# Fitting a nanobody to an AtuA-like ferredoxin-fold domain

How does a binder grip a surface built mostly of β-strands? Such a site mixes charged, polar and greasy side chains with exposed backbone, and every polar group that gets covered needs a partner to replace the water it loses. Our target is an AtuA-like ferredoxin-fold domain-containing protein, and our binder is a nanobody.

Target: MGATLRVADIAHGRSGDKGDICNVGIVAYDRAGYELLCRELTEEKVAAHFGDLVRGAVTRYELPGIISLNFVLTGALDGGGTQSLRSDHLGKTMYAWLLRMELPDDPGVTRYPSGPEAEVRA

Starting nanobody: QVQLVESGGGLVQAGGSLRLSCAASGYIDSLLFMGWYRQAPGKERELVAGINIFVDYTYYADSVKGRFTISRDNAKNTVYLQMNSLKPEDTAVYYCAALLLRSGNQYYWGQGTQVTVSS

Predicted structure:
């Protein structure tokens, strides 16, 4: 398979913030995708992916009944003492950054169309 | 400790409606998830509807889409399940479930409320 597997290929997301905490919800399209996400989206890998955008901890919560993971990020928006206007926007878009994370290829999962470039190439 | 109390179950004719409530009480800091599961005799417990509270995302099982609506009251830590166009196959014990930010991955469960739909 030529295309790199990304979280967006097997899940969708949404994020929001409250104070200096950002919650990123990732909802898999099916159970096989959810199982891959559970194996690959460890707190350590997610923290590394966000890098300097998250100064605190990443804590993973599992919602297997709705095939979803939540990542609670502290220090993500620097809302406690910064004048950064980007912090207000980052809370609403952090899920999009997580959706770009690369995953090991897995022939056992189904990829779902995620954008126009995939449709053009098909 | 957190307690979940379900109410609103009962006996109803096919085509009728019921509204279930689940109130979470006790030491509640932040809820991540609340939802409804059901278990019919001889079947496994299945998710019916749930809310990822922090990101306001709702989920419905295919068998109930268009008929059931989950909603919540933030001020009271209460979730509701409006069940319309009920069918005999909806007969089950309905359980409320919750996940809290500080409970790790430990879910809380209610005791269940019986819903019986007669033909």
């Amino acid at each position: 398979m030529g295309a790199t597997l990304r979280v967006a290929d097997i899940a969708h997301g949404r994020s929001g913030d409250k104070g200096d905490i950002c919650n990123v919800g990732i909802v898999a399209y099916d159970r096989a995708g959810y199982e891959l996400l559970c194996r690959e989206l460890t707190e350590e890998k997610v923290a590394a992916h966000f890098g300097d955008l998250v100064r605190g901890a990443v804590t993973r919560y599992e919602l297997p009944g709705i095939i979803s993971l939540n990542f609670v990020l502290t220090g993500a928006l620097d809302g406690g003492g910064t004048q950064s206007l980007r912090s207000d926007h980052l809370g609403k878009t952090m899920y999009a950054w997580l959706l770009r994370m690369e995953l090991p290829d897995d022939p056992g999962v189904t990829r779902y169309p995620s954008g126009p470039e995939a449709e053009v190439r098909a | 400790q957190v307690q979940l109390v379900e109410s609103g179950g009962g006996l109803v004719q096919a085509g009728g409606s019921l509204r279930l409530s689940c109130a979470a009480s006790g030491y509640i800091d932040s809820l991540l998830f609340m939802g409804w599961y059901r278990q019919a005799p001889g079947k496994e417990r299945e998710l019916v509807a749930g809310i990822n509270i922090f990101v306001d995302y709702t989920y419905y099982a295919d068998s109930v889409k268009g008929r059931f609506t989950i909603s919540r009251d933030n001020a009271k830590n209460t979730v509701y399940l409006q069940m319309n166009s009920l069918k005999p196959e909806d007969t089950a014990v309905y359980y409320c479930a919750a996940l809290l930010l500080r409970s790790g991955n430990q879910y809380y469960w209610g005791q269940g409320t019986q819903v019986t739909v007669s033909s």

Structures and outcomes alike are computed: a prediction, not an assay, decides each verdict. Every round is compared with the incumbent, the best design so far. Numbering is sequential along each chain and follows no antibody scheme.

## Round 1: V55F

Q: Is the V55F variant predicted to bind more tightly or more loosely than the starting design?

A: More tightly. In CDR2, valine rests against only the target's R14. Phenylalanine keeps that contact and reaches S15, N23 and G25, plausibly because small target residues leave room for a ring to lie against the strands. The binder's L32 also picks up target N70, and its Y57 picks up A122. V55F is carried forward.

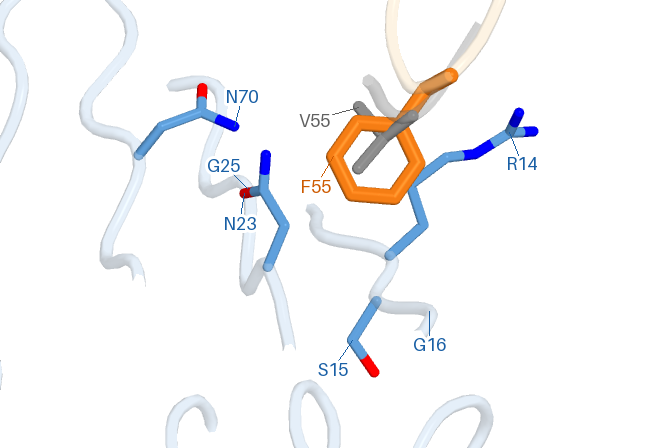
V55F, with the old side chain gray, the new one orange, and target residues including R14, S15, N23 and G25 blue. Here and below, any dashes link polar atoms that lie close in one sampled model; the text counts only contacts that most of the models share.

## Round 2: L32V

Q: True or false: the prediction favors L32V.

A: False; it strongly disfavors it. In CDR1, leucine lies against the target's Y61 and N70, whereas the valine variant cannot be placed reliably. The shorter side chain may remove support that this incumbent needs. Leucine stays.

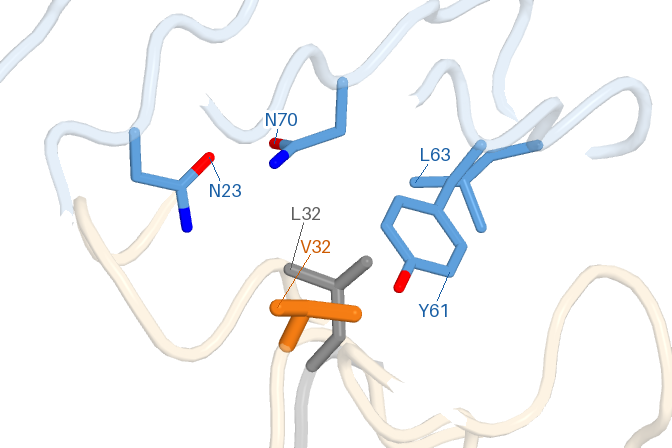
L32V beside target N23, Y61, L63 and N70.

## Round 3: G104P

Q: Is G104P bad news for binding?

A: Yes, predicted binding suffers badly. This CDR3 glycine only grazes the target's Y61, yet with proline no convincing complex emerges. Contacts do not explain that; perhaps the loop needs a backbone shape that proline's ring forbids. The incumbent stands.

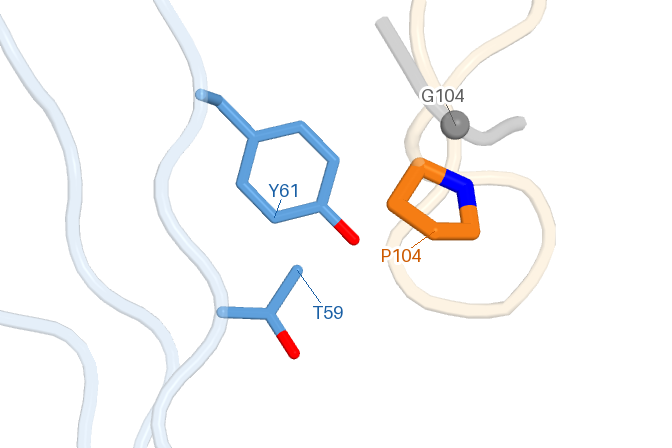
G104P near target T59 and Y61.

## Round 4: L32V, N52I and R102G

Q: With L32V, N52I and R102G together, should we expect a tighter or a looser binder?

A: Tighter, by prediction. In CDR2, N52 hydrogen-bonds to the target's N70, while I52 instead nestles against L63 and I66, a natural match for a greasy side chain. The binder's V32 keeps target Y61 but lets go of N70, and its Y57 loses A122. In CDR3, position 102 holds its backbone hydrogen bond to target Y61 as either arginine or glycine.

All three mutations are carried forward, and none can take sole credit. Notice that L32V, so damaging alone, is accommodated in this company.

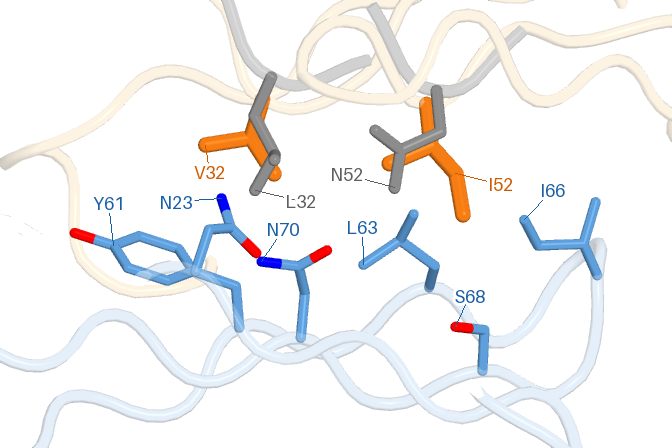
N52I and L32V among target residues including Y61, L63, I66 and N70.

## Round 5: Y57M

Q: True or false: Y57M would favor binding.

A: False; predicted binding is about the same. The CDR2 tyrosine leans on the target's V27 and V120, whereas methionine merely brushes R14, and the binder's F55 loses target G25. Those contacts appear dispensable here. With no advantage in changing, Y57 stays.

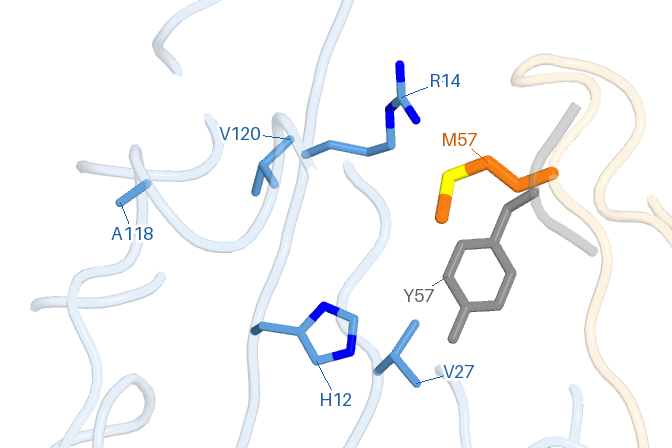
Y57M with target H12, R14, V27, A118 and V120.

## Round 6: F54H

Q: Does F54H spell trouble?

A: Yes, modelled binding weakens. This CDR2 phenylalanine covers the target's G16, D17, K18 and N23, while histidine retains only N23. A smaller, more polar ring probably covers this stretch less well, and a new contact between binder V32 and target N70 does not compensate. We keep F54.

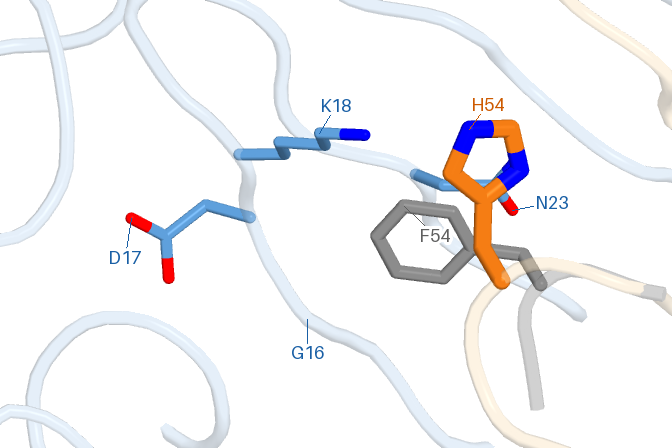
F54H against target G16, D17, K18 and N23.

## Round 7: L99P

Q: Does L99P tighten or loosen the predicted complex?

A: It loosens it greatly. In CDR3, leucine presses on the target's Y61, while proline hardly reaches Y61 or L63. The binder's N105 also loses its hydrogen bond to the backbone of target R60, although binder D29 gains a salt bridge with K18. Proline may both remove packing and distort the loop's base. It is discarded.

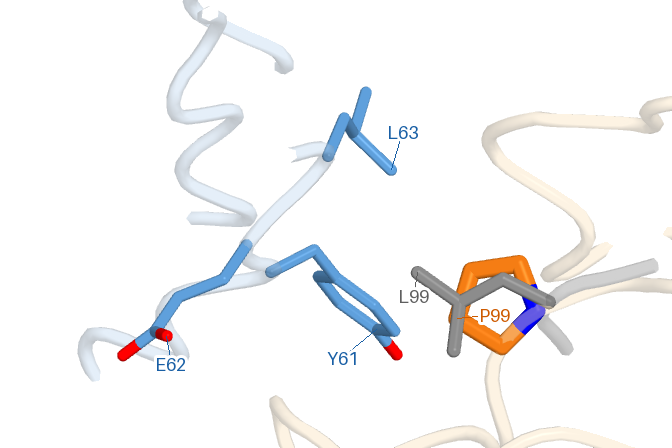
L99P facing target Y61, E62 and L63.

## Round 8: G102A

Q: True or false: G102A improves computed binding.

A: False; it weakens it. Glycine's backbone hydrogen-bonds to the target's Y61, but alanine makes no lasting contact, and the binder's L101 takes over that bond. Meanwhile binder F54 loses target D17 and K18, and N105 loses the backbone of R60. Since arginine also makes the Y61 bond in earlier designs, size alone is a poor explanation; the loop may simply settle differently. G102 remains.

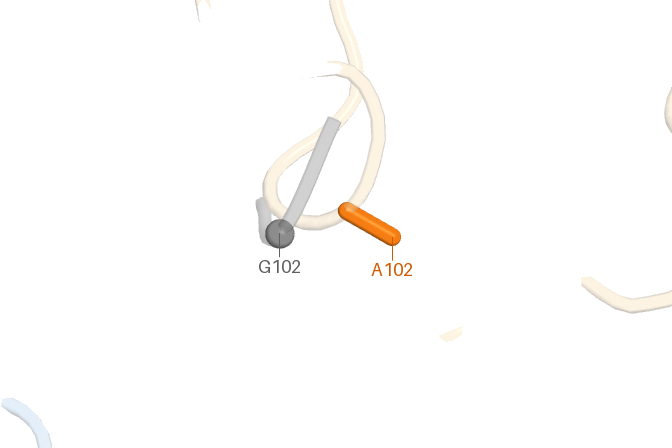
G102A, with the old binder laid onto the new pose and no target residue close enough to draw.

## Round 9: L99W

Q: Is L99W bad news?

A: Yes, predicted binding falls sharply. Leucine sits against the target's Y61, and the tryptophan variant has no trustworthy placement to inspect. The large ring may not fit. Together with proline's result, this suggests a position particular about shape, and L99 is retained.

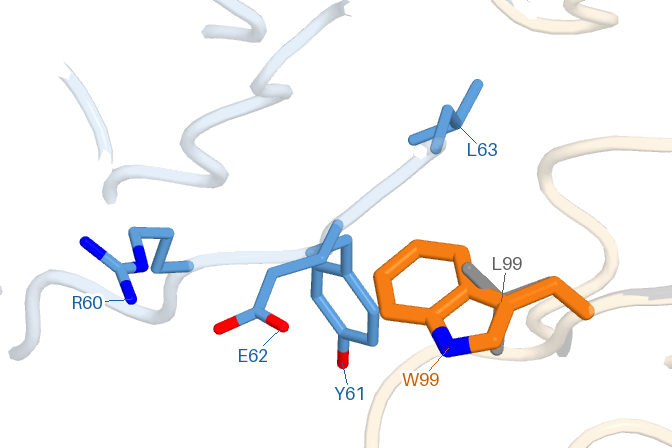
L99W laid onto the earlier design's pose, beside target R60, Y61, E62 and L63.

## Round 10: N105K

Q: Tighter or looser with N105K?

A: Much looser, by prediction. This CDR3 asparagine hydrogen-bonds to the backbone of the target's R60 and E62 and touches Y61 and E62. Lysine keeps the R60 bond, lies along R60 and Y61 and forms a salt bridge with E43, but abandons E62. A short amide can both donate and accept hydrogen bonds, which probably suits strand backbone better than a long, flexible cation does. N105 stays.

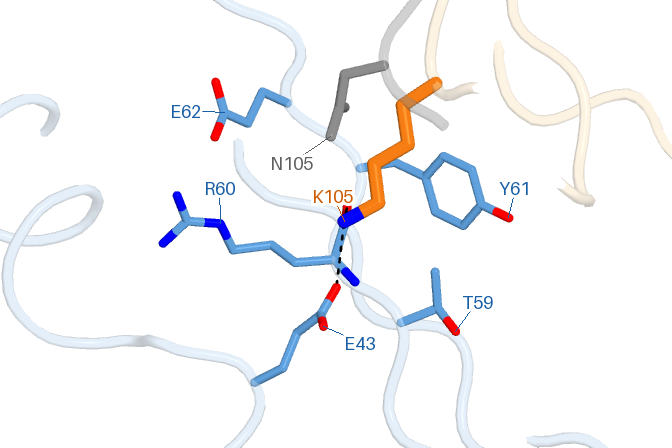
N105K with target E43, T59, R60, Y61 and E62.

## Round 11: F55V

Q: True or false: the reversal F55V now favors binding.

A: False; computed binding declines. Valine preserves the backbone hydrogen bond to the target's R14 and the contacts with R14, S15 and N23, but misses G25. Binder F54 also loses target D17, while V32 gains N70 and Y57 gains R14. As in round 1, the ring's reach seems to matter, and F55 is kept.

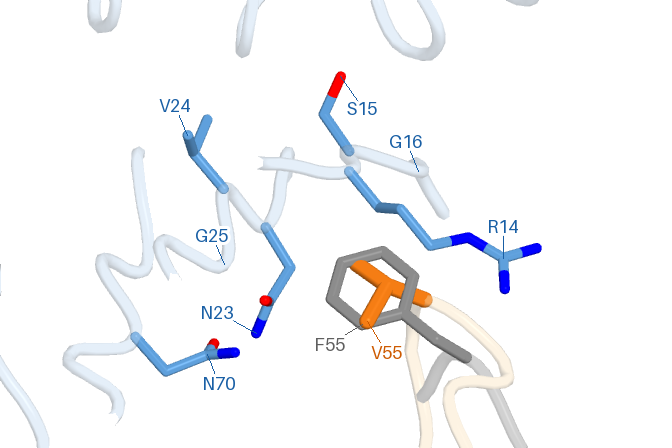
F55V over target residues including R14, S15, N23 and G25.

## Round 12: L101I

Q: Is L101I bad news for binding?

A: No, good news: predicted binding rises. At this CDR3 position, both isomers touch the target's Y61 and V72. The gains appear elsewhere, as binder V32 meets target N70 and binder L99 meets L63. Branching nearer the backbone may seat the loop more snugly. I101 joins the incumbent.

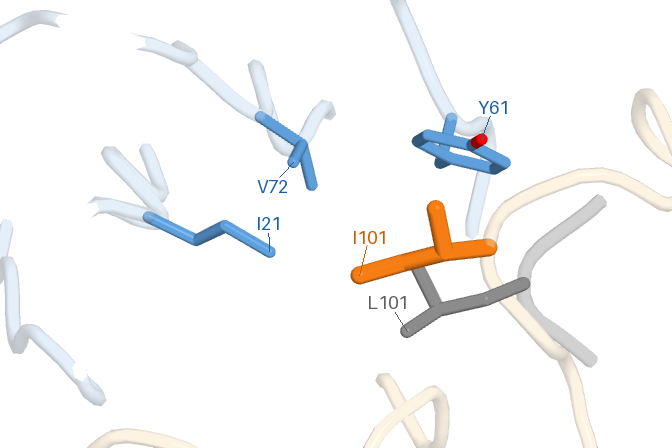
L101I next to target I21, Y61 and V72.

## Round 13: F55S, G104Y and Y107R

Q: Do F55S, G104Y and Y107R together make a tighter or a looser binder?

A: A far looser one, in the prediction. In the incumbent, F55 covers the target's R14, S15 and G25, G104 skims Y61, and CDR3's Y107 hydrogen-bonds to the backbone of E62. The variant finds no dependable binding arrangement. Lost packing, a crowded loop or a lost hydrogen bond could each contribute, and we cannot separate them. None is adopted.

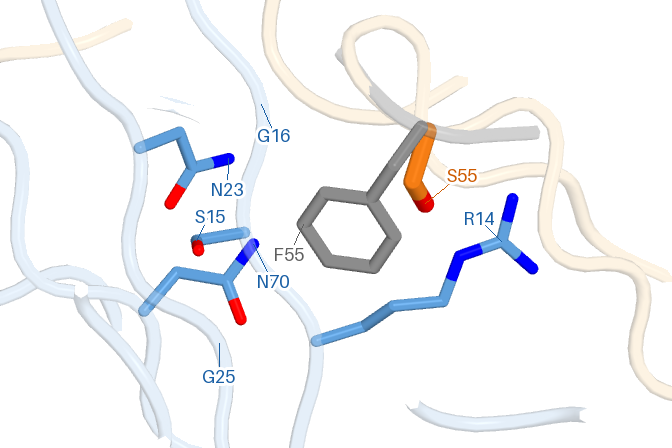
F55S laid onto the earlier design's pose, near target residues including R14, S15, N23 and G25.

## Round 14: I28V

Q: True or false: I28V helps binding.

A: False; modelled binding is essentially unchanged. Neither side chain at this CDR1 position makes persistent contact with the target, so trimming it plausibly matters little. The incumbent keeps I28.

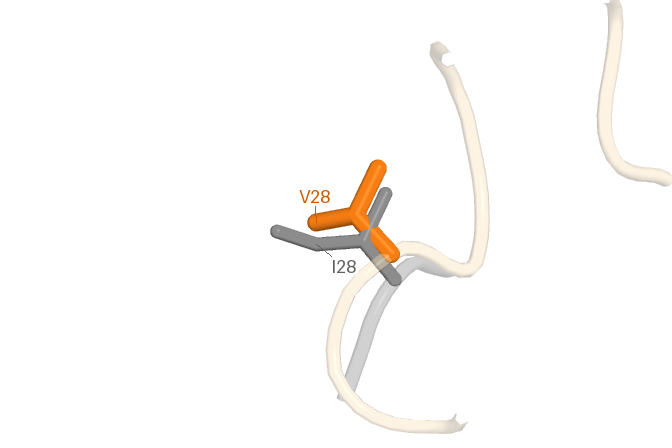
I28V, with no target residue near enough to draw.

## Round 15: V32L, I52N and F55I

Q: Does combining V32L, I52N and F55I hurt?

A: Yes, predicted binding suffers greatly. The binder's L32 adds target Y61 to its N70 contact. N52 gives up isoleucine's hold on target L63 and I66, and only brushes I66, S68 and N70. I55 keeps target G25 and R14, backbone bond included, but loses S15. Poorer CDR2 packing is a reasonable suspect, though no mutation is isolated. All three are dropped.

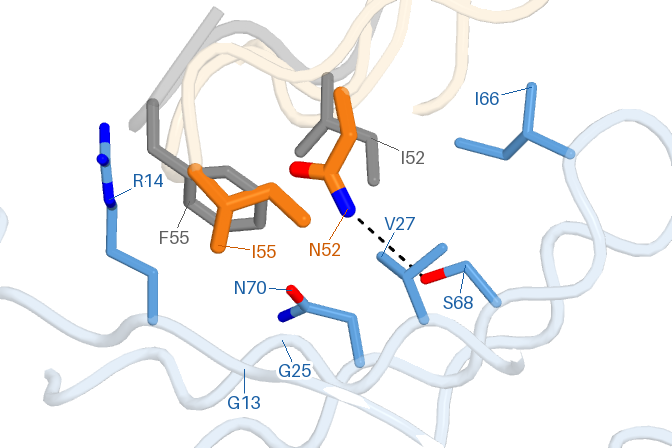
F55I and I52N, with the old binder laid onto the new pose, near target residues including R14, G25, I66, S68 and N70.

## What this target wants

The best design is the one from round 12, carrying L32V, N52I, V55F, L101I and R102G. It is predicted to bind far better than the start, with a confidently modelled interface.

Final nanobody: QVQLVESGGGLVQAGGSLRLSCAASGYIDSLVFMGWYRQAPGKERELVAGIIIFFDYTYYADSVKGRFTISRDNAKNTVYLQMNSLKPEDTAVYYCAALLIGSGNQYYWGQGTQVTVSS

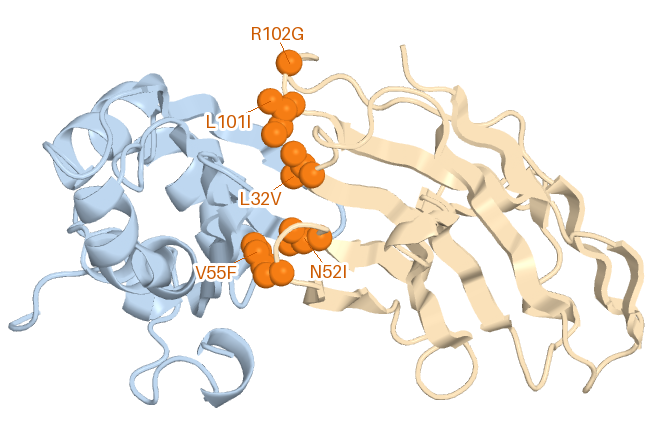
The final complex, with the target pale blue, the binder pale orange and side chains that differ from the start as orange spheres.

In CDR2, the predictions favor phenylalanines at 54 and 55, spread over the target's strands around R14 to K18 and N23 to G25. They also favor hydrophobic I52 against target L63 and I66, at least in company with V32 and G102.

In CDR3, they favor medium-sized aliphatic side chains, L99 and I101, around target Y61, with G102 offering it a backbone hydrogen bond. The binder's N105 and Y107 supply polar partners for the backbone of target E62, though only N105 is tested alone. Binder positions 28 and 57 each tolerate the one substitution tried.

The predictions disfavor proline at 99 or 104, tryptophan at 99, alanine at 102, histidine at 54, valine at 55, and shortening L32 on its own. They also disfavor lysine at 105, despite its salt bridge. What they reward at this site is close nonpolar packing together with well-matched backbone hydrogen bonds.